Designing a nanobody against Photosystem I P700 chlorophyll a apoprotein A2

The surface this nanobody covers runs along one face of a helix, across a short helical turn and onto a neighboring strand, mixing hydrophobic side chains with polar and charged ones. The target is listed as Photosystem I P700 chlorophyll a apoprotein A2 from Pseudomonadota, and the sequence may be one domain of it.

Target sequence: MLFGNNLDAINHDSRANLERIGRVLREAGLDRLRLEGHTDSYGEPDYNRELSVRRANAVAEVLISAGMRPENLEIRGLGMSKPVADNNTPDGRMENRRVAIIVPVE

Starting nanobody: QWQLVESGGGLVQAGGSLRLSCTASGFTVSNYGMGWYRQTAGNEREWVAFIRVGGFTYYADSVKGRFTISRDNAKNTVYLQMNSLKPEDTAVYYCAAADRRGGGTRLYWGQGTPVTVSS

Folding the sequences together gives this model.
Amino acid sequence: MLFGNNLDAINHDSRANLERIGRVLREAGLDRLRLEGHTDSYGEPDYNRELSVRRANAVAEVLISAGMRPENLEIRGLGMSKPVADNNTPDGRMENRRVAIIVPVE
Amino acid sequence: QWQLVESGGGLVQAGGSLRLSCTASGFTVSNYGMGWYRQTAGNEREWVAFIRVGGFTYYADSVKGRFTISRDNAKNTVYLQMNSLKPEDTAVYYCAAADRRGGGTRLYWGQGTPVTVSS
């Protein structure tokens, strides 16, 4: 799930896709998830950690509206600490502005 | 050992308000996710509201804008403020704590407090 620069809002198309994913996961019995929020490297670390938490909670709200239970969703804000792409390029920063949806293995 | 005690339920007319309380013992409410759930006869327990450790709140669509979950850490208590009550809100209301210490999620339940909303 990707976000715009300095944003924690989910657009209409992304919301619809995320609602579908939430229903599919719930129907498959995969309703216990960890949501990890991330930012690119632009801005202050503490601000980015808080933004990453808000991003993760925005995703959680959509999954809950699709029928997931809030007690089964773990939220982590990782700020800019775990990049997956090059922060020196606009495309890399776009890839880093994300929320990862993780199914924990037991 | 963990204990949750609900109170504040009763009979109220449609359009009225109630505040439910859930007082915890054996743990500190601010360290855990806390939620309110409700059950009508012959149905499964339905999630109503939830508050995370960090203070984020979530509500079922049927109660958004009418119900507010909050906590008072000094009293080790979680509240559900219920406004603009409807007959469909009639249920037994349960408080629950989400314990994630074992790698999964376990809910610890109170005994429930009945709410009846008359037309």

All structures and effects on binding here are computed predictions, not measurements. Residues are numbered sequentially along each chain, without an antibody numbering scheme. Every replacement is in the binder, and each variant is compared with the working design, the best one up to that point.

1. What happens with A98K + R106T, both in CDR3? Result: predicted binding is about the same. Where alanine only grazes target E71, the longer K98 lies against it and hydrogen-bonds to its backbone. Position 106 makes no lasting contact either way. Binder R100 and T105 lose their own bonds to the E71 backbone, and binder G103 loses its bond to target R32, so gains and losses may cancel. The starting nanobody remains the working design.

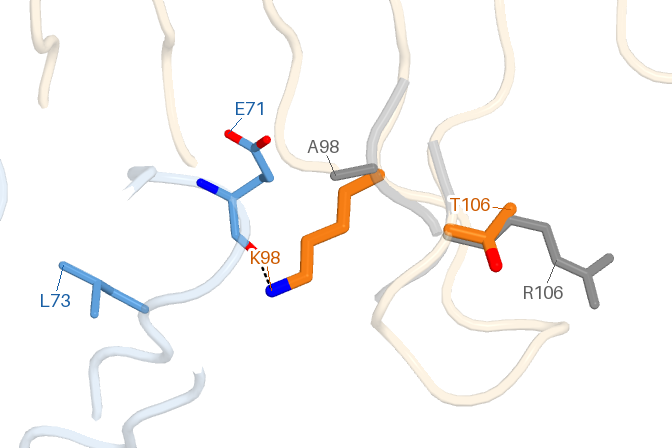
A98K + R106T beside target E71 and L73, with old side chains in gray, new ones in orange and target residues in blue. In every panel, a dashed line is a polar contact in that particular model; the text counts only contacts that most of the models share.

2. How does G104A + L107S, also in CDR3, fare? Result: the calculation disfavors it. Position 104 just brushes target R32 as either glycine or alanine. L107 rests against target E71, and the shorter serine gives up that contact. Lost packing is a plausible cause, although alanine could also restrict the loop. Neither replacement is kept.

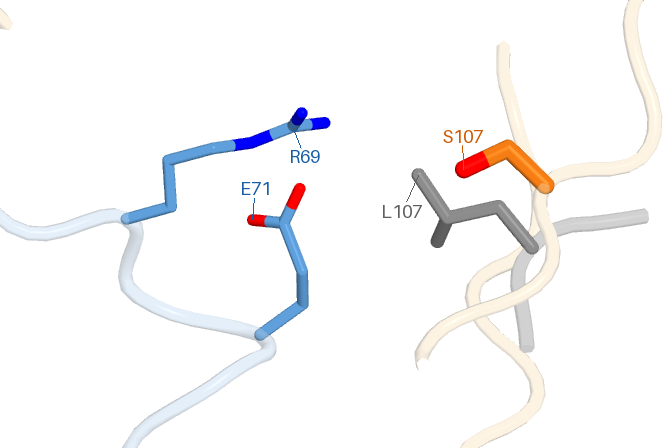
L107S with target R69 and E71.

3. What about F50H + R100Q, in CDR2 and CDR3? Result: the pair is predicted to impair binding severely and is dropped. In the working design, F50 lies against target P70 and E71 on the helical turn, while R100 bonds to the E71 backbone and forms a salt bridge with target E74. Histidine is smaller and more polar than phenylalanine, and glutamine has no charge. The variant cannot be placed reliably on the target, and either replacement could be responsible.

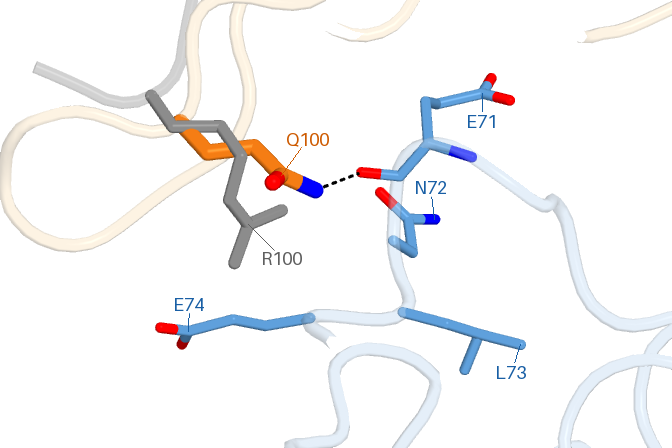
R100Q with target E71, N72, L73 and E74.

4. What does Y58L, in CDR2, do alone? Result: it is expected to reduce affinity sharply. Y58 hydrogen-bonds to target N57 and sits against A60 and I64 on the same helix. Leucine is hydrophobic but has neither ring nor hydroxyl, and no dependable binding position emerges. The helix seems to need more than a greasy partner, so Y58 stays.

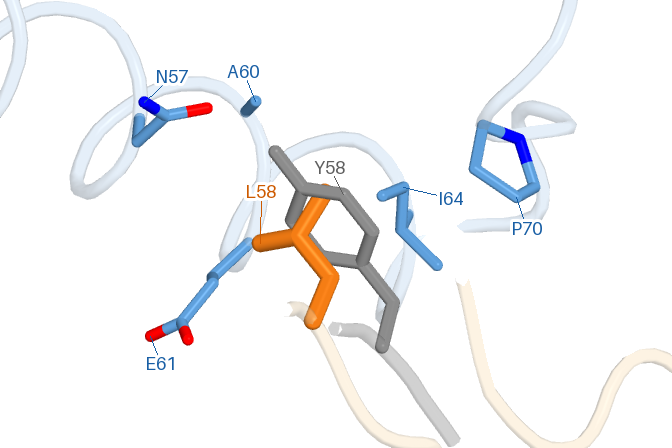
Y58L with target N57, A60, E61, I64 and P70.

5. And Y58G + G103R, in CDR2 and CDR3? Result: this variant is far inferior by the score and is set aside. Glycine removes the whole side chain that meets target N57, A60 and I64. Arginine adds bulk and charge where the backbone of G103 bonds to target R32, itself positive. The bound arrangement is uncertain, but Y58L suggests that losing the tyrosine could be enough.

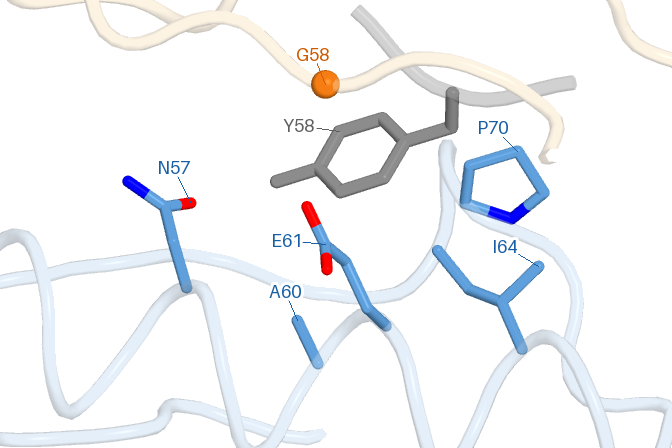
Y58G with target N57, A60, E61, I64 and P70.

6. What follows from T105P in CDR3? Result: it is predicted to improve binding. Threonine touches target E71 and bonds to its backbone, whereas proline lies against target R32, E71 and N72. In the framework, binder Y37 gains packing against E71 and the backbone of binder R45 bonds to target R69, though binder G103 loses its bond to R32. Proline restricts the backbone and may hold the loop in a shape that fits. This becomes the working design.

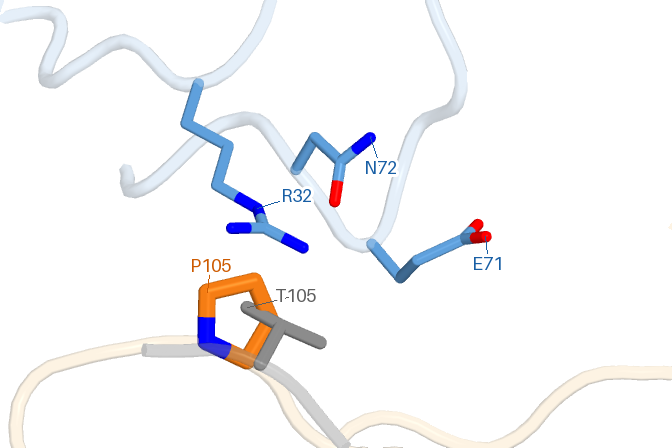
T105P with target R32, E71 and N72.

7. Where does G54L + A98K, in CDR2 and CDR3, lead? Result: the calculation favors it, and both replacements are carried forward. Leucine just reaches target V53 from a position that had no stable contact. K98 again lies along target E71 and bonds to its backbone, a job suited to a long chain ending in a hydrogen-bond donor. Binder Y58 shifts some packing from target A60 to N57, and binder R100 loses its salt bridge to target E74. A98K brings no net gain in variant 1, with a different partner and background, so neither replacement can take sole credit.

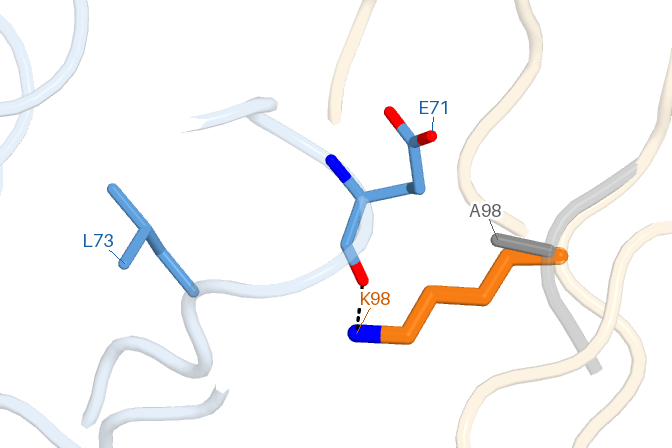
A98K with target E71 and L73.

8. What is the effect of F50V + R52L, both in CDR2? Result: the pair is predicted to be very damaging and is discarded. Valine lacks the broad ring that covers target P70 and E71. Leucine cannot make the hydrogen bonds that R52, lying against target I75, gives to the backbone of target P70 and L73. With no trustworthy model of the complex, the two losses cannot be weighed separately.

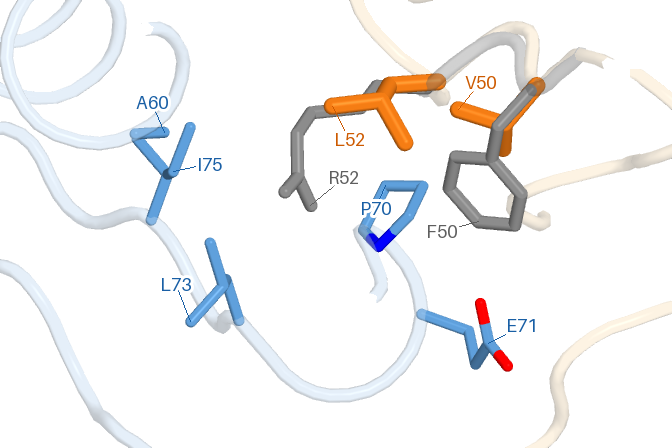
F50V + R52L laid onto the earlier design's pose, with target A60, P70, E71, L73 and I75.

9. How does CDR2 respond to R52P + Y58R? Result: affinity is expected to be greatly reduced, and the working design stands. Proline removes the bonds from R52 to the target backbone and may distort the loop. Arginine puts a flexible, charged chain where Y58 now fits against target N57, E61, I64 and P70. The new contacts cannot be assigned with confidence, but the outcome agrees with the earlier losses of Y58.

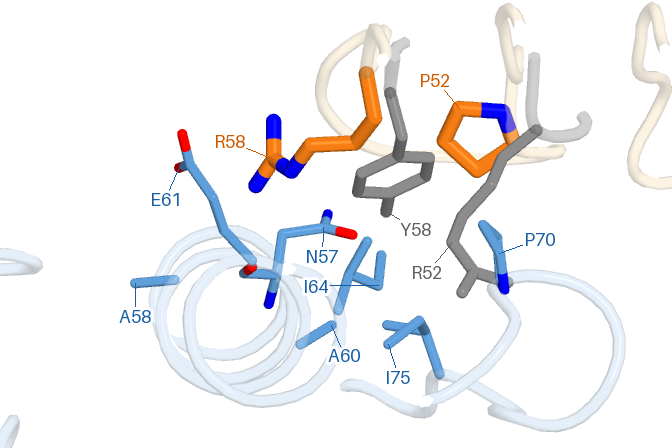
R52P + Y58R with target N57, A58, A60, E61, I64, P70 and I75.

10. What comes of Y32N + R52N, in CDR1 and CDR2? Result: the variant is superior by the score and becomes the working design. Binder position 32 has no consistent target contact before or after. N52 gives up arginine's bonds to target P70 and L73 and only skims I75, while binder L54 now settles against I75. Binder Y58 loses its packing against target N57 but keeps the hydrogen bond. A shorter residue at 52 may let leucine and isoleucine meet, though the contacts do not settle which replacement helps. R52 is evidently dispensable here.

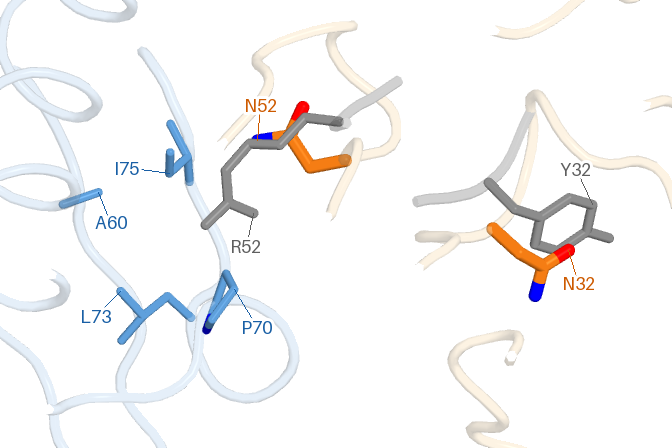
Y32N + R52N with target A60, P70, L73 and I75.

11. What does R100K do in CDR3? Result: it is predicted to be tolerated, with no clear gain. In the current working design R100 again forms a salt bridge with target E74, while lysine keeps the charge but finds no regular partner. That particular bridge therefore seems to contribute little. R100 is retained.

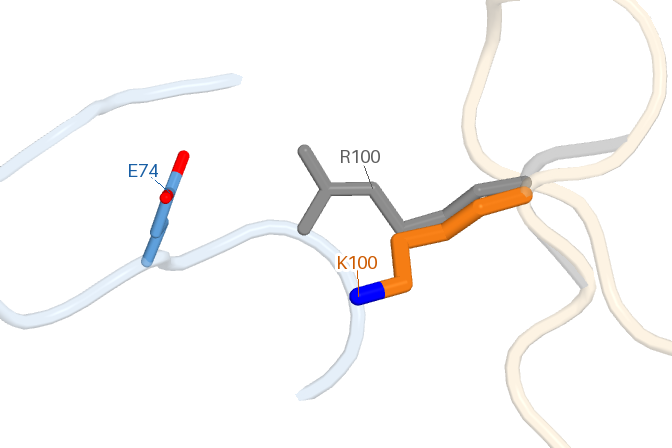
R100K with target E74.

12. How about Y58I in CDR2? Result: the calculation strongly disfavors it. Tyrosine bonds to target N57 and spreads over E61, I64 and P70. Branched isoleucine offers neither that bond nor a flat ring, and the variant has no convincing placement. This single replacement, like Y58L, argues for keeping tyrosine, without telling us whether ring or hydroxyl matters more.

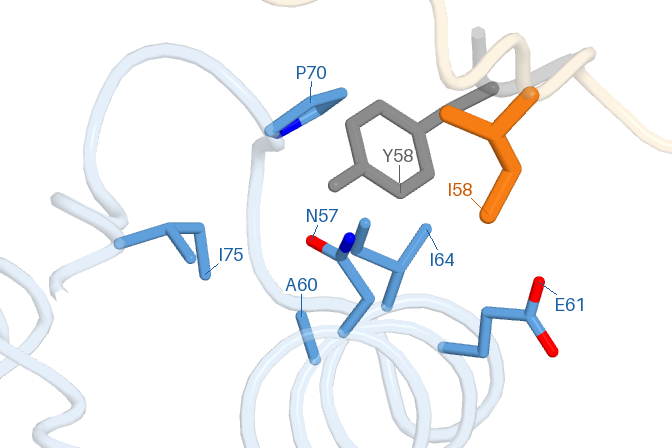
Y58I with target N57, A60, E61, I64, P70 and I75.

13. What if CDR3 carries G104S + L107G? Result: binding is predicted to be badly impaired, so neither is adopted. S104 loses glycine's faint touch on target R32, and G107 has no side chain to lay against target E71. As in variant 2, the leucine's packing looks important, but both variants also replace G104, whose flexibility may matter.

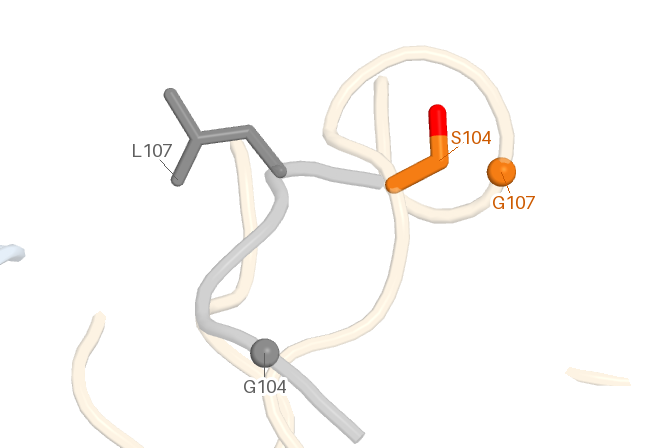
G104S + L107G, with the old binder laid onto the new pose and no target residue near enough to draw.

14. What should we expect from L54P + F56I in CDR2? Result: the pair is much inferior by the score and is not kept. L54 rests on target I75, whereas proline only grazes I75 and V53. F56 covers target V53 and N57, whereas isoleucine holds only N57. Both thin the hydrophobic contact at this end of the site, which probably explains the decline.

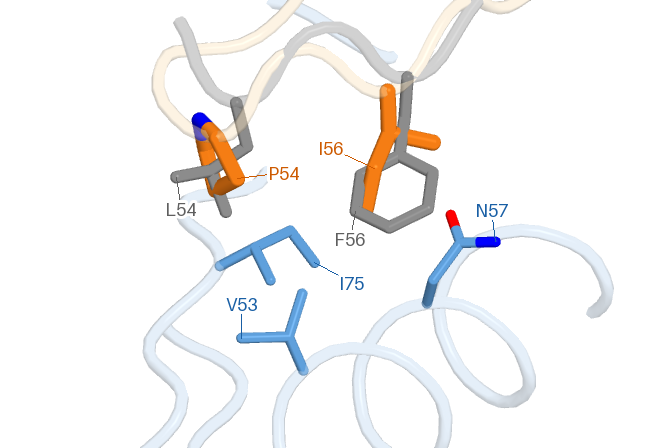
L54P + F56I with target V53, N57 and I75.

15. And F56Q alone, in the same loop? Result: it is expected to reduce affinity greatly. Glutamine still meets target N57 but loses V53. This isolates position 56 and suggests that the valine on the target helix needs a large nonpolar partner, which an amide cannot supply. F56 stays.

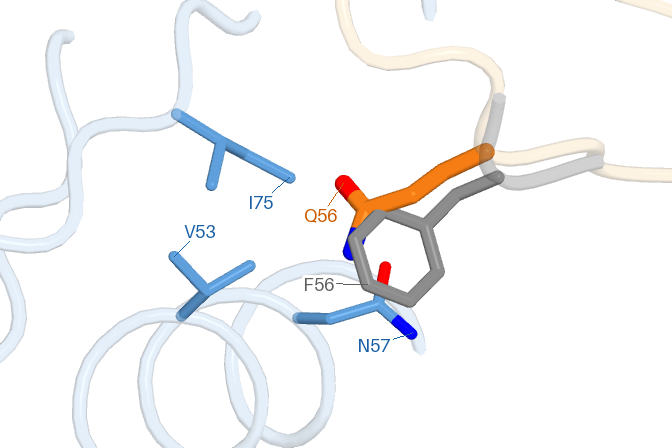
F56Q with target V53, N57 and I75.

16. What does F50N + P105T, in CDR2 and CDR3, bring? Result: it is predicted to be highly damaging and is rejected. Asparagine removes the ring over target P70 and E71, and threonine undoes the proline that now rests on target R32. No reliable bound arrangement is found. Variant 6 suggests that the reversal costs something, and every variant lacking F50 fares very poorly, though none changes it alone.

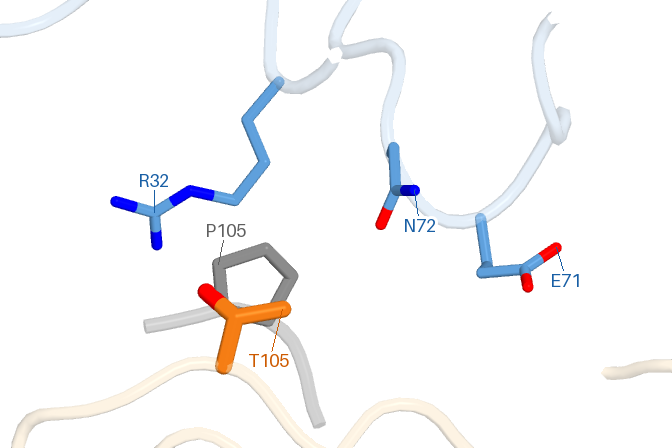
P105T laid onto the earlier design's pose, with target R32, E71 and N72.

The best design overall is variant 10, which carries Y32N + R52N + G54L + A98K + T105P. It is far superior to the start by the score, and its interface is predicted with confidence.

Final sequence: QWQLVESGGGLVQAGGSLRLSCTASGFTVSNNGMGWYRQTAGNEREWVAFINVLGFTYYADSVKGRFTISRDNAKNTVYLQMNSLKPEDTAVYYCAAKDRRGGGPRLYWGQGTPVTVSS

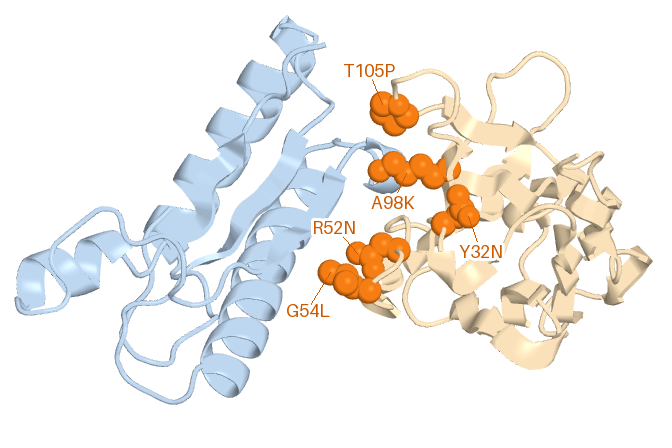
The whole final complex, with the target in pale blue, the binder in pale orange and side chains that differ from the start as orange spheres.

What, then, does this target want from a binder? The predictions favor aromatic side chains in CDR2: Y58 to bond with target N57 and cover E61, I64 and P70, F56 to cover target V53, and F50 over target P70 and E71. Single replacements support the first two, while the case for F50 rests on pairs. Binder W47 extends this surface over target I64, R69 and P70, and a leucine at binder position 54, with a small neighbor at 52, reaches target I75.

Around target E71, the favored design offers hydrogen bonds and packing from Y37 and K98, along with nonpolar bulk from L107, and proline is preferred to threonine at binder position 105. The salt bridge to target E74 and the bonds made by binder R52 appear optional. The predictions argue against trading the CDR2 aromatics for smaller, aliphatic or polar side chains, and against shrinking L107 while replacing G104.